# Reshaping a minibinder against a Paenibacillus DUF4367 protein

An arginine stood on a loop of the target, a DUF4367 domain-containing protein from Paenibacillus, offering a positive charge and a long aliphatic stem. Beside it lay strands bearing aromatic and acidic side chains, and a second, polar loop. All structures and binding effects described here were computed, and none was measured.

Target sequence: MAACIAVLLLGGCSSNPQPPDAAVPTETAGPASGTGETGRSALDTPVCEEPVNKLHYSRNQLQEIREAAQKAGLVNVYIPEIGGGPDDYFEEAKVDGKRLTLHFIRMAITESMEELEPAGGNRTVKKVQLSPQLEGKWISEEDSTVEYLYGEIDNTHFEIFSARMFDRKDFEQTAQSLILLQQK

Starting binder, 91 residues: SEKEIIRTLIEMAINLIEQIEENGAPPDRDDLAAFLDLLEYFIMHSSGRNVKIHSNFQRLYKLYEAESDDAVAIYKYLMKLKEGLQELDAQ

Co-folded model of the target and the binder:
């Protein structure tokens, strides 16, 4: 699907973004009519509405994740319910060896039965209690703004990262929202 | 391919740098946004991690978000990003 621009096509409750009545006579009404409706504008913020960063998965997307998790050898695979920002959505699952990466527009979550934390080096580690049963670690390279959130749930190691800078609380909320993807 | 994305990013960075050198002002905002969008995609989907490129992306993106008119700082990070991308392309 289209890169970052696809973020503008959110399926809200029963309210849809109004198509522009801008009369392009030949109306290339395809994706190009994305008139910069960054969905969630204050005008369209729904009250029957989902939490601002709530993620939605189709049946096909859930099945894609299940199949990728099997290929990566995961016993338990987790998916977040809360994204890294209001325009976030699940894009694809990729497998590299024993690592599953869930790609969202605003973040990526890697899961593995193997340890993901980097070993050694000059790194800053800051622990955070994500829930009573889950401790996470923020790890950053010295002299860098780049940091990653690490954790483990029932022998599934995870790493959350984003290209952009985010408040730590946003990714902590994402990690707190991780739920076991049930096999059906 | 990943190599083609890297080369496209280098060309875009050169163009932005030339705009600053010619005008002594920040580059066109839409051109900078297009570069940052493609670089974000590259960072998110690259097979390897490059902390130097990622860090300079975050610093430049912060200036973009703030709508900064600090052409010197924007130029600095564009030069560092171009250099890092050129090193990566050479591998």
């Amino acid at each position: 699907m289209a890169a970052c621009i696809a973020v503008l096509l959110l399926g809200g409750c029963s309210s849809n973004p109004q198509p522009p009545d801008a009369a392009v006579p030949t109306e290339t009404a395809g994706p190009a009519s994305g008139t910069g409706e960054t969905g969630r504008s204050a005008l369209d913020t729904p009250v029957c509405e989902e939490p601002v960063n709530k993620l939605h998965y189709s049946r096909n997307q859930l099945q894609e994740i299940r199949e990728a998790a099997q290929k990566a050898g995961l016993v338990n695979v987790y998916i977040p319910e809360i994204g890294g920002g209001p325009d976030d959505y699940f894009e694809e699952a990729k497998v590299d060896g024993k690592r599953l990466t869930l790609h969202f527009i605003r973040m990526a979550i890697t899961e593995s039965m193997e340890e993901l934390e980097p070993a050694g080096g000059n790194r800053t580690v800051k622990k955070v209690q994500l829930s009573p049963q889950l401790e996470g670690k923020w790890i950053s390279e010295e002299d860098s703004t780049v940091e990653y959130l690490y954790g483990e749930i029932d022998n599934t190691h995870f790493e959350i990262f984003s290209a952009r800078m985010f408040d730590r609380k946003d990714f902590e909320q994402t990690a707190q929202s991780l739920i076991l993807l049930q096999q059906k | 391919s990943e190599k083609e994305i890297i080369r496209t990013l280098i060309e875009m960075a050169i163009n932005l740098i030339e705009q600053i050198e010619e005008n002594g002002a920040p580059p066109d905002r839409d051109d900078l946004a297009a570069f940052l969008d493609l670089l974000e995609y590259f960072i998110m989907h690259s097979s390897g991690r490059n902390v130097k490129i990622h860090s300079n992306f975050q610093r430049l993106y912060k200036l973009y978000e703030a709508e900064s008119d600090d052409a010197v700082a924007i130029y600095k990070y564009l030069m560092k990003l171009k250099e890092g991308l050129q090193e990566l392309d050479a591998q």

The starting binder approached mainly through its second and third helices. Its Glu40 formed a salt bridge with that arginine, target Arg164, while its Met44 lay against target Met107, Ala108, Phe161, Ser162 and Ala163. Each mutant was built on and compared with the current lead, the best design up to that point. Mutations always refer to binder residues.

## 1. Arg49His + Val51Trp

Predicted affinity for the target after Arg49His + Val51Trp: improved. In the binder's loop, Arg49 had touched target Tyr148 and formed a salt bridge with Glu159. Histidine kept both partners, now hydrogen bonding to Glu159, and added Phe161.

On helix 3, Val51 had reached only target Glu141, whereas tryptophan spread across Ile139, Ser140, Glu141, Val146 and Tyr148. Binder His54 also gained a hydrogen bond to target Tyr148. The broad indole plausibly covered surface that valine left open, although the two mutations were not separated. This mutant became the current lead.

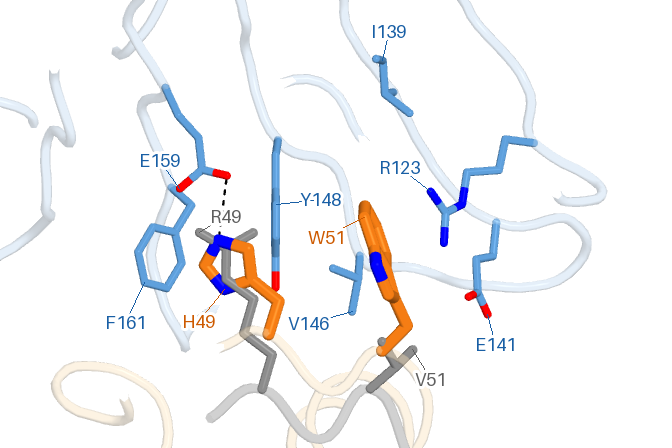
Val51Trp and Arg49His near target Ile139, Glu141, Tyr148 and Glu159, with old side chains in gray, new ones in orange and target residues in blue. Dashes in these pictures mark polar contacts in a single prediction; the text follows the consensus of the predictions, so the two can differ.

## 2. His45Tyr + Ser55Glu + Phe57Trp

With His45Tyr + Ser55Glu + Phe57Trp, the binder's engagement with the target was predicted to be enhanced. His45, on helix 2, had rested against target His103. Tyrosine kept that contact, met Lys94 and hydrogen bonded to Glu91 and Glu92, a good match for a ring tipped with a hydroxyl.

On helix 3, Ser55 had only grazed the target's polar loop, but the longer glutamate hydrogen bonded to Ser144. Trp57 extended the phenylalanine's contact from target Ala163 to Arg164. Any of these gains could have contributed, and all three mutations were carried forward.

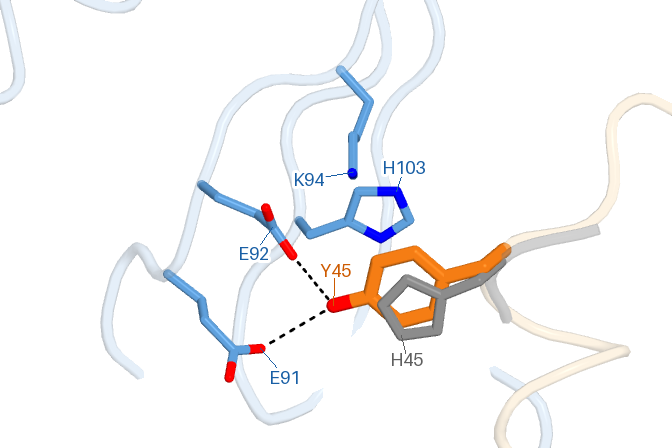
His45Tyr beside target Glu91, Glu92, Lys94 and His103.

## 3. Met44Pro + Tyr45Ser + Trp51Tyr

Where Met44Pro + Tyr45Ser + Trp51Tyr was made, predicted affinity fell sharply. The complex could not be modelled reliably, so the new contacts were unknown. Proline probably disturbed helix 2 while removing methionine's reach into the patch around target Met107 and Phe161. Serine and tyrosine also offered less surface than the rings they replaced. The current lead stood.

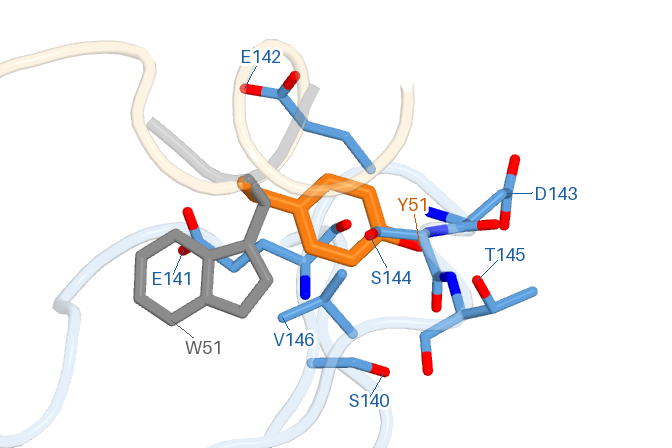
Trp51Tyr laid onto the earlier design's pose, beside target Ser140, Glu141, Ser144 and Val146.

## 4. Asp37Lys + Glu40Met + Ile43Val

Predicted affinity after Asp37Lys + Glu40Met + Ile43Val: greatly reduced. No dependable binding arrangement emerged. Of these helix 2 residues, Asp37 had been marginal, but Glu40 had paired with target Arg164 and Ile43 had leaned on Ala163. Methionine could not supply the negative charge, and valine shortened a nonpolar contact, either of which might have mattered. The mutant was set aside.

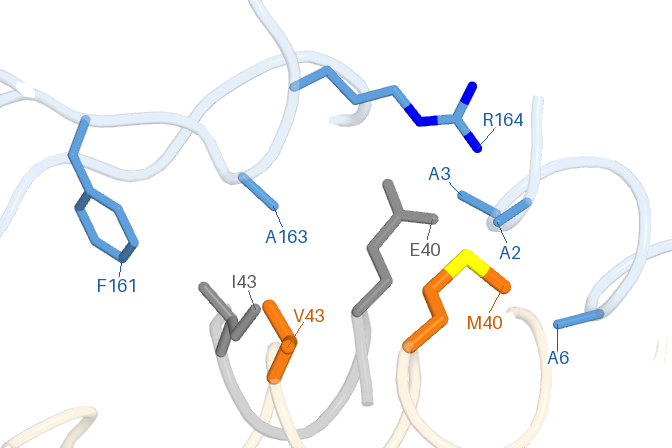
Glu40Met and Ile43Val laid onto the earlier design's pose, near target Phe161, Ala163 and Arg164.

## 5. Tyr45Asn + His54Ser + Glu55Ser

With Tyr45Asn + His54Ser + Glu55Ser, engagement was expected to be impaired. Asn45 hydrogen bonded to target Lys94 but gave up Glu91, Glu92 and His103. His54, on helix 3, had linked the target's Tyr148 to the backbone of Ser162 and Ala163 through hydrogen bonds, whereas serine merely touched Val146.

Ser55 still bonded to target Ser144 and added the Thr145 backbone, so the two lost rings seemed the likelier cause. None of these mutations was kept.

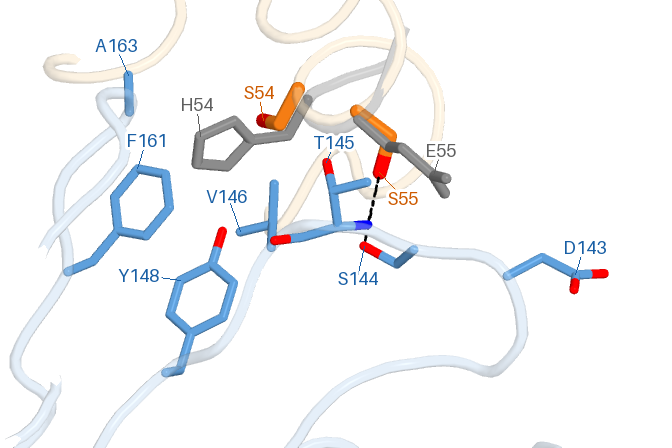
His54Ser and Glu55Ser near target Ser144, Thr145, Val146, Tyr148 and Ala163.

## 6. Glu40Thr + Ser47Val + Arg59Met

Where Glu40Thr + Ser47Val + Arg59Met was made, predicted affinity dropped steeply. The binder's placement was too uncertain to interpret. Ser47 in the loop and Arg59 on helix 3 had hardly met the target, which made the lost salt bridge between binder Glu40 and target Arg164 the natural suspect. Effects on the binder's own fold remained possible. The current lead was retained.

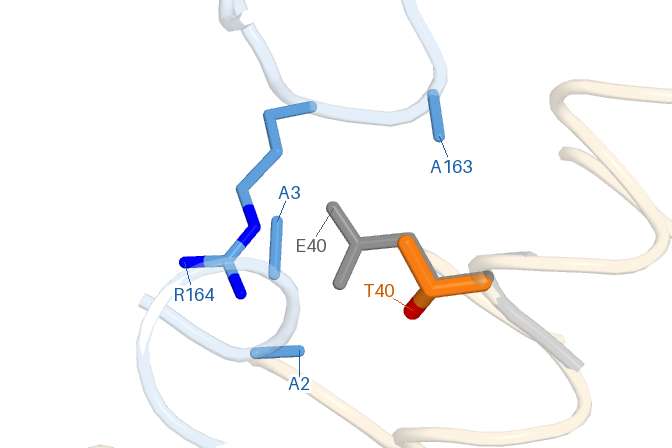
Glu40Thr laid onto the earlier design's pose, near target Ala163 and Arg164.

## 7. Asp37Met + Glu40Asp + Tyr45Leu

Predicted affinity after Asp37Met + Glu40Asp + Tyr45Leu: much reduced. The model did not settle on a trustworthy complex. Aspartate preserved the charge at position 40 but may have been too short to reach target Arg164 well. Leucine, meanwhile, had no hydroxyl for target Glu91 and Glu92, so the result could not establish a length requirement at 40. The mutant was dropped.

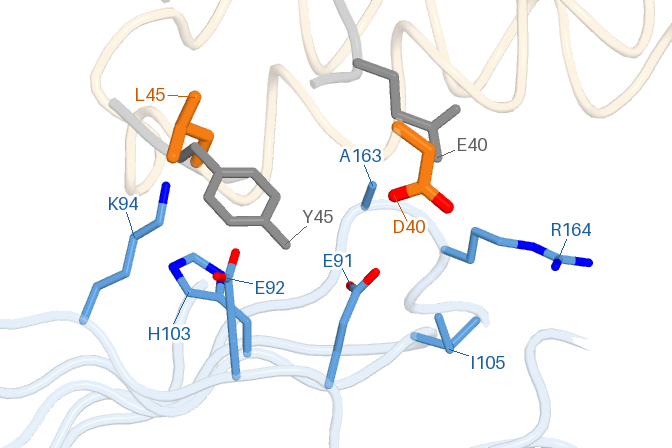
Tyr45Leu and Glu40Asp with target Glu91, Glu92, His103 and Arg164.

## 8. Lys52Phe + Glu55Ser + Tyr61Leu

With Lys52Phe + Glu55Ser + Tyr61Leu, modelled engagement was weaker. All three helix 3 positions were left with only glancing contacts. Phe52 lost lysine's hydrogen bond to the backbone of target Glu142, Ser55 lost the bond to Ser144, and Leu61 lost tyrosine's bond to Arg164. A new salt bridge from binder Glu65 to target Arg164 apparently did not compensate. The current lead stayed.

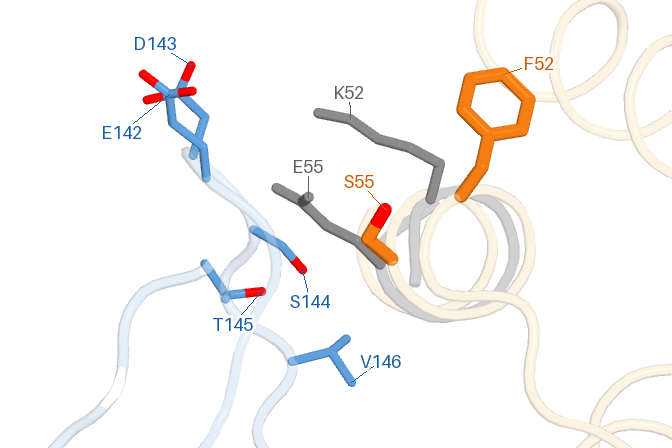
Glu55Ser and Lys52Phe beside target Glu142, Ser144 and Val146.

## 9. Lys52Arg + Trp57Asp + Gln58Arg

Where Lys52Arg + Trp57Asp + Gln58Arg was made, predicted affinity slipped. Arg52 formed a salt bridge with target Glu142, and Asp57 formed one with Arg164. Arg58 kept glutamine's bond to the target's Ala163 backbone and added Ser162, while trading Met165 for Val146.

However, the tryptophan's cover over target Ala163 and Arg164 vanished, as did binder Tyr61's hydrogen bond to Arg164. Exposed ion pairs compete with water and may have been poor replacements. The mutant was not adopted.

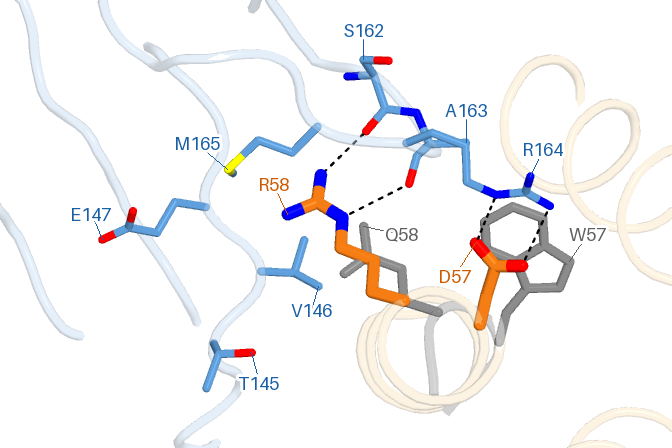
Gln58Arg and Trp57Asp near target Val146, Ser162, Ala163, Arg164 and Met165.

## 10. Glu40Leu + His54Asn + Tyr61Leu

Predicted affinity after Glu40Leu + His54Asn + Tyr61Leu: reduced. The binder shifted, Leu40 touched target Leu9 instead of Arg164, and Leu61 only brushed the arginine. Asn54 retained the hydrogen bond to the target's Ala163 backbone but lost those to Ser162 and Tyr148. A complex still formed in the model without Glu40, though with fewer polar links. The current lead was unchanged.

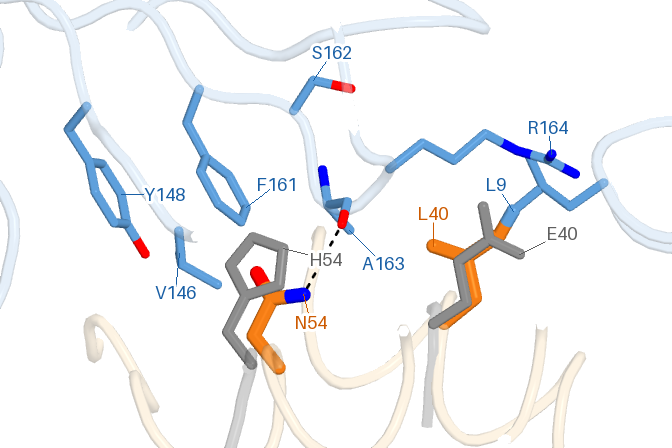
His54Asn and Glu40Leu with target Leu9, Val146, Tyr148, Ala163 and Arg164.

## 11. His49Gln + Trp57Val

With His49Gln + Trp57Val, engagement was predicted to be severely impaired. No credible docked structure was obtained. His49 had lain against target Tyr148, Glu159 and Phe161, and Trp57 against Ala163 and Arg164. Valine was small for the latter role and is also less suited to a helix, but its effect could not be separated from glutamine's. Neither was kept.

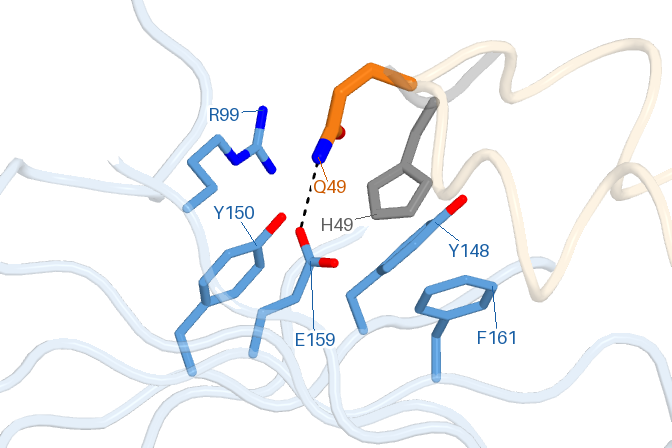
His49Gln near target Tyr148, Glu159 and Phe161.

## 12. Glu40Ser + Lys52Arg + Glu55Asn

Where Glu40Ser + Lys52Arg + Glu55Asn was made, computed affinity fell a long way. The binder moved, and Ser40 bonded to the target's Ala163 backbone in place of the Arg164 salt bridge. Arg52 made no ion pair with target Glu142 this time, while Asn55 preserved the Ser144 bond.

Binder Tyr45 and His54 also lost their bonds to target Glu92 and Ala163, respectively, suggesting that the disturbance had spread across the interface. The current lead held.

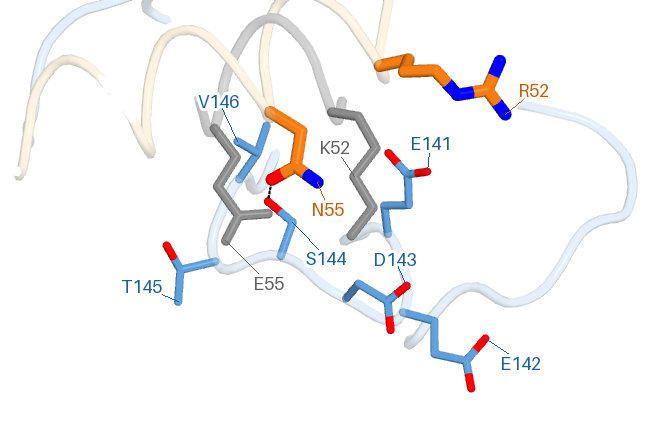
Glu55Asn and Lys52Arg beside target Glu141, Glu142 and Ser144.

## 13. Ser46Gly + His49Pro

Predicted affinity after Ser46Gly + His49Pro: improved. Neither serine nor glycine at loop position 46 made a steady target contact. Pro49 kept target Tyr148 but gave up Glu159 and Phe161, so contacts at the mutated positions did not explain the gain.

The binder shifted, however, and its Trp51 gained target Ile139 and Glu142, plus a hydrogen bond to Glu141. Flexible glycine and constrained proline may together have reshaped the loop and seated the indole better. This mutant became the current lead.

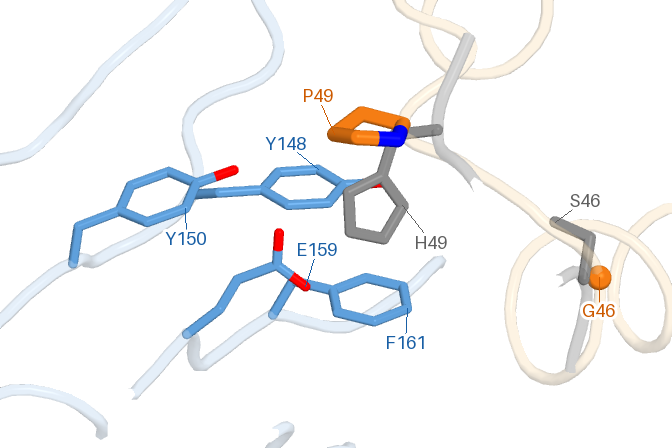
His49Pro and Ser46Gly with target Tyr148, Tyr150, Glu159 and Phe161.

## 14. Pro49Ile + Lys52Met

With Pro49Ile + Lys52Met, engagement was expected to be greatly weakened. Ile49 still touched target Tyr148, but Met52, lacking lysine's amino group, lost hold of Glu142. As the binder moved, its Trp51 lost target Glu142 and a backbone hydrogen bond to Ser144, and its Glu55 lost the Thr145 backbone. Either an altered binder loop or the missing lysine could have loosened this edge. Both mutations were discarded.

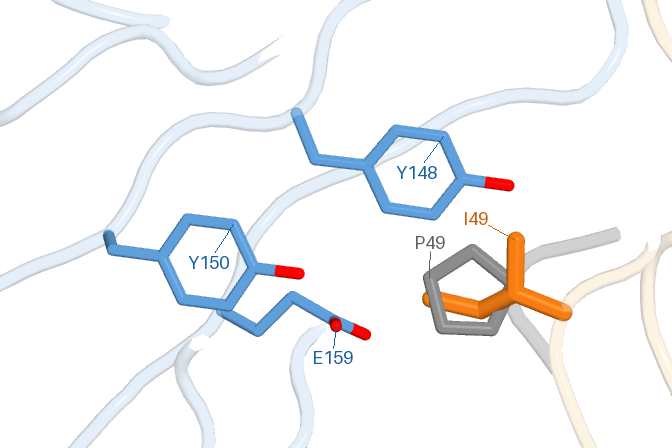
Pro49Ile near target Tyr148, Tyr150 and Glu159.

## 15. Trp51Met + Trp57Phe

Where Trp51Met + Trp57Phe was made, predicted affinity declined sharply. Met51 touched only target Ser144 and Tyr148, abandoning the broad surface from Pro118 to Val146 and the Glu141 hydrogen bond. The binder shifted, and its Lys52 and Glu55 also lost contacts. Phe57 still met target Ala163 and Arg164, pointing to position 51 as the likelier cause. The current lead remained.

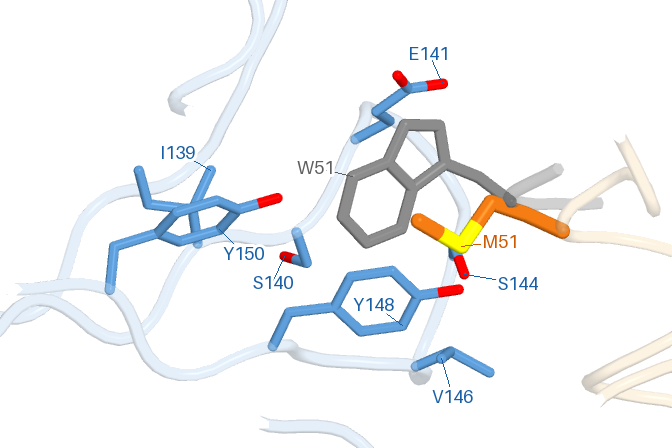
Trp51Met among target Ile139, Glu141, Ser144, Val146 and Tyr148.

## What the predictions favored

The best design overall was mutant 13, carrying His45Tyr + Ser46Gly + Arg49Pro + Val51Trp + Ser55Glu + Phe57Trp. Its predicted binding was far better than that of the start, and its interface was modelled with confidence.

Final binder: SEKEIIRTLIEMAINLIEQIEENGAPPDRDDLAAFLDLLEYFIMYGSGPNWKIHENWQRLYKLYEAESDDAVAIYKYLMKLKEGLQELDAQ

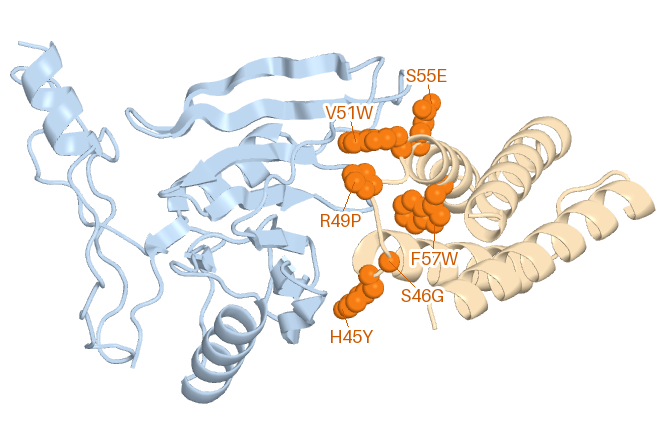
The whole final complex, with the target pale blue, the binder pale orange and side chains that differ from the start shown as orange spheres.

Because mutations came in groups, each preference was an inference. The predictions favored surrounding target Arg164 with a glutamate at binder position 40, a large aromatic at 57 and a hydrogen-bonding tyrosine at 61. Binder Ile43 and Met44 supplied nonpolar contact around target Ala163, while His54 and Gln58 bonded to its backbone.

Elsewhere, they favored tryptophan at 51 for the surface around target Ile139 and Tyr148, and tyrosine at 45 for target Glu91 and Glu92. Lysine at 52 and glutamate at 55 suited the target's polar loop, with glycine at 46 and proline at 49 in the binder's own loop. The changes to avoid, by these predictions, were replacing Glu40, shrinking the rings at 45, 51, 54 or 57, putting proline in helix 2, and trading hydrogen-bonding side chains for purely nonpolar ones at 52 or 61.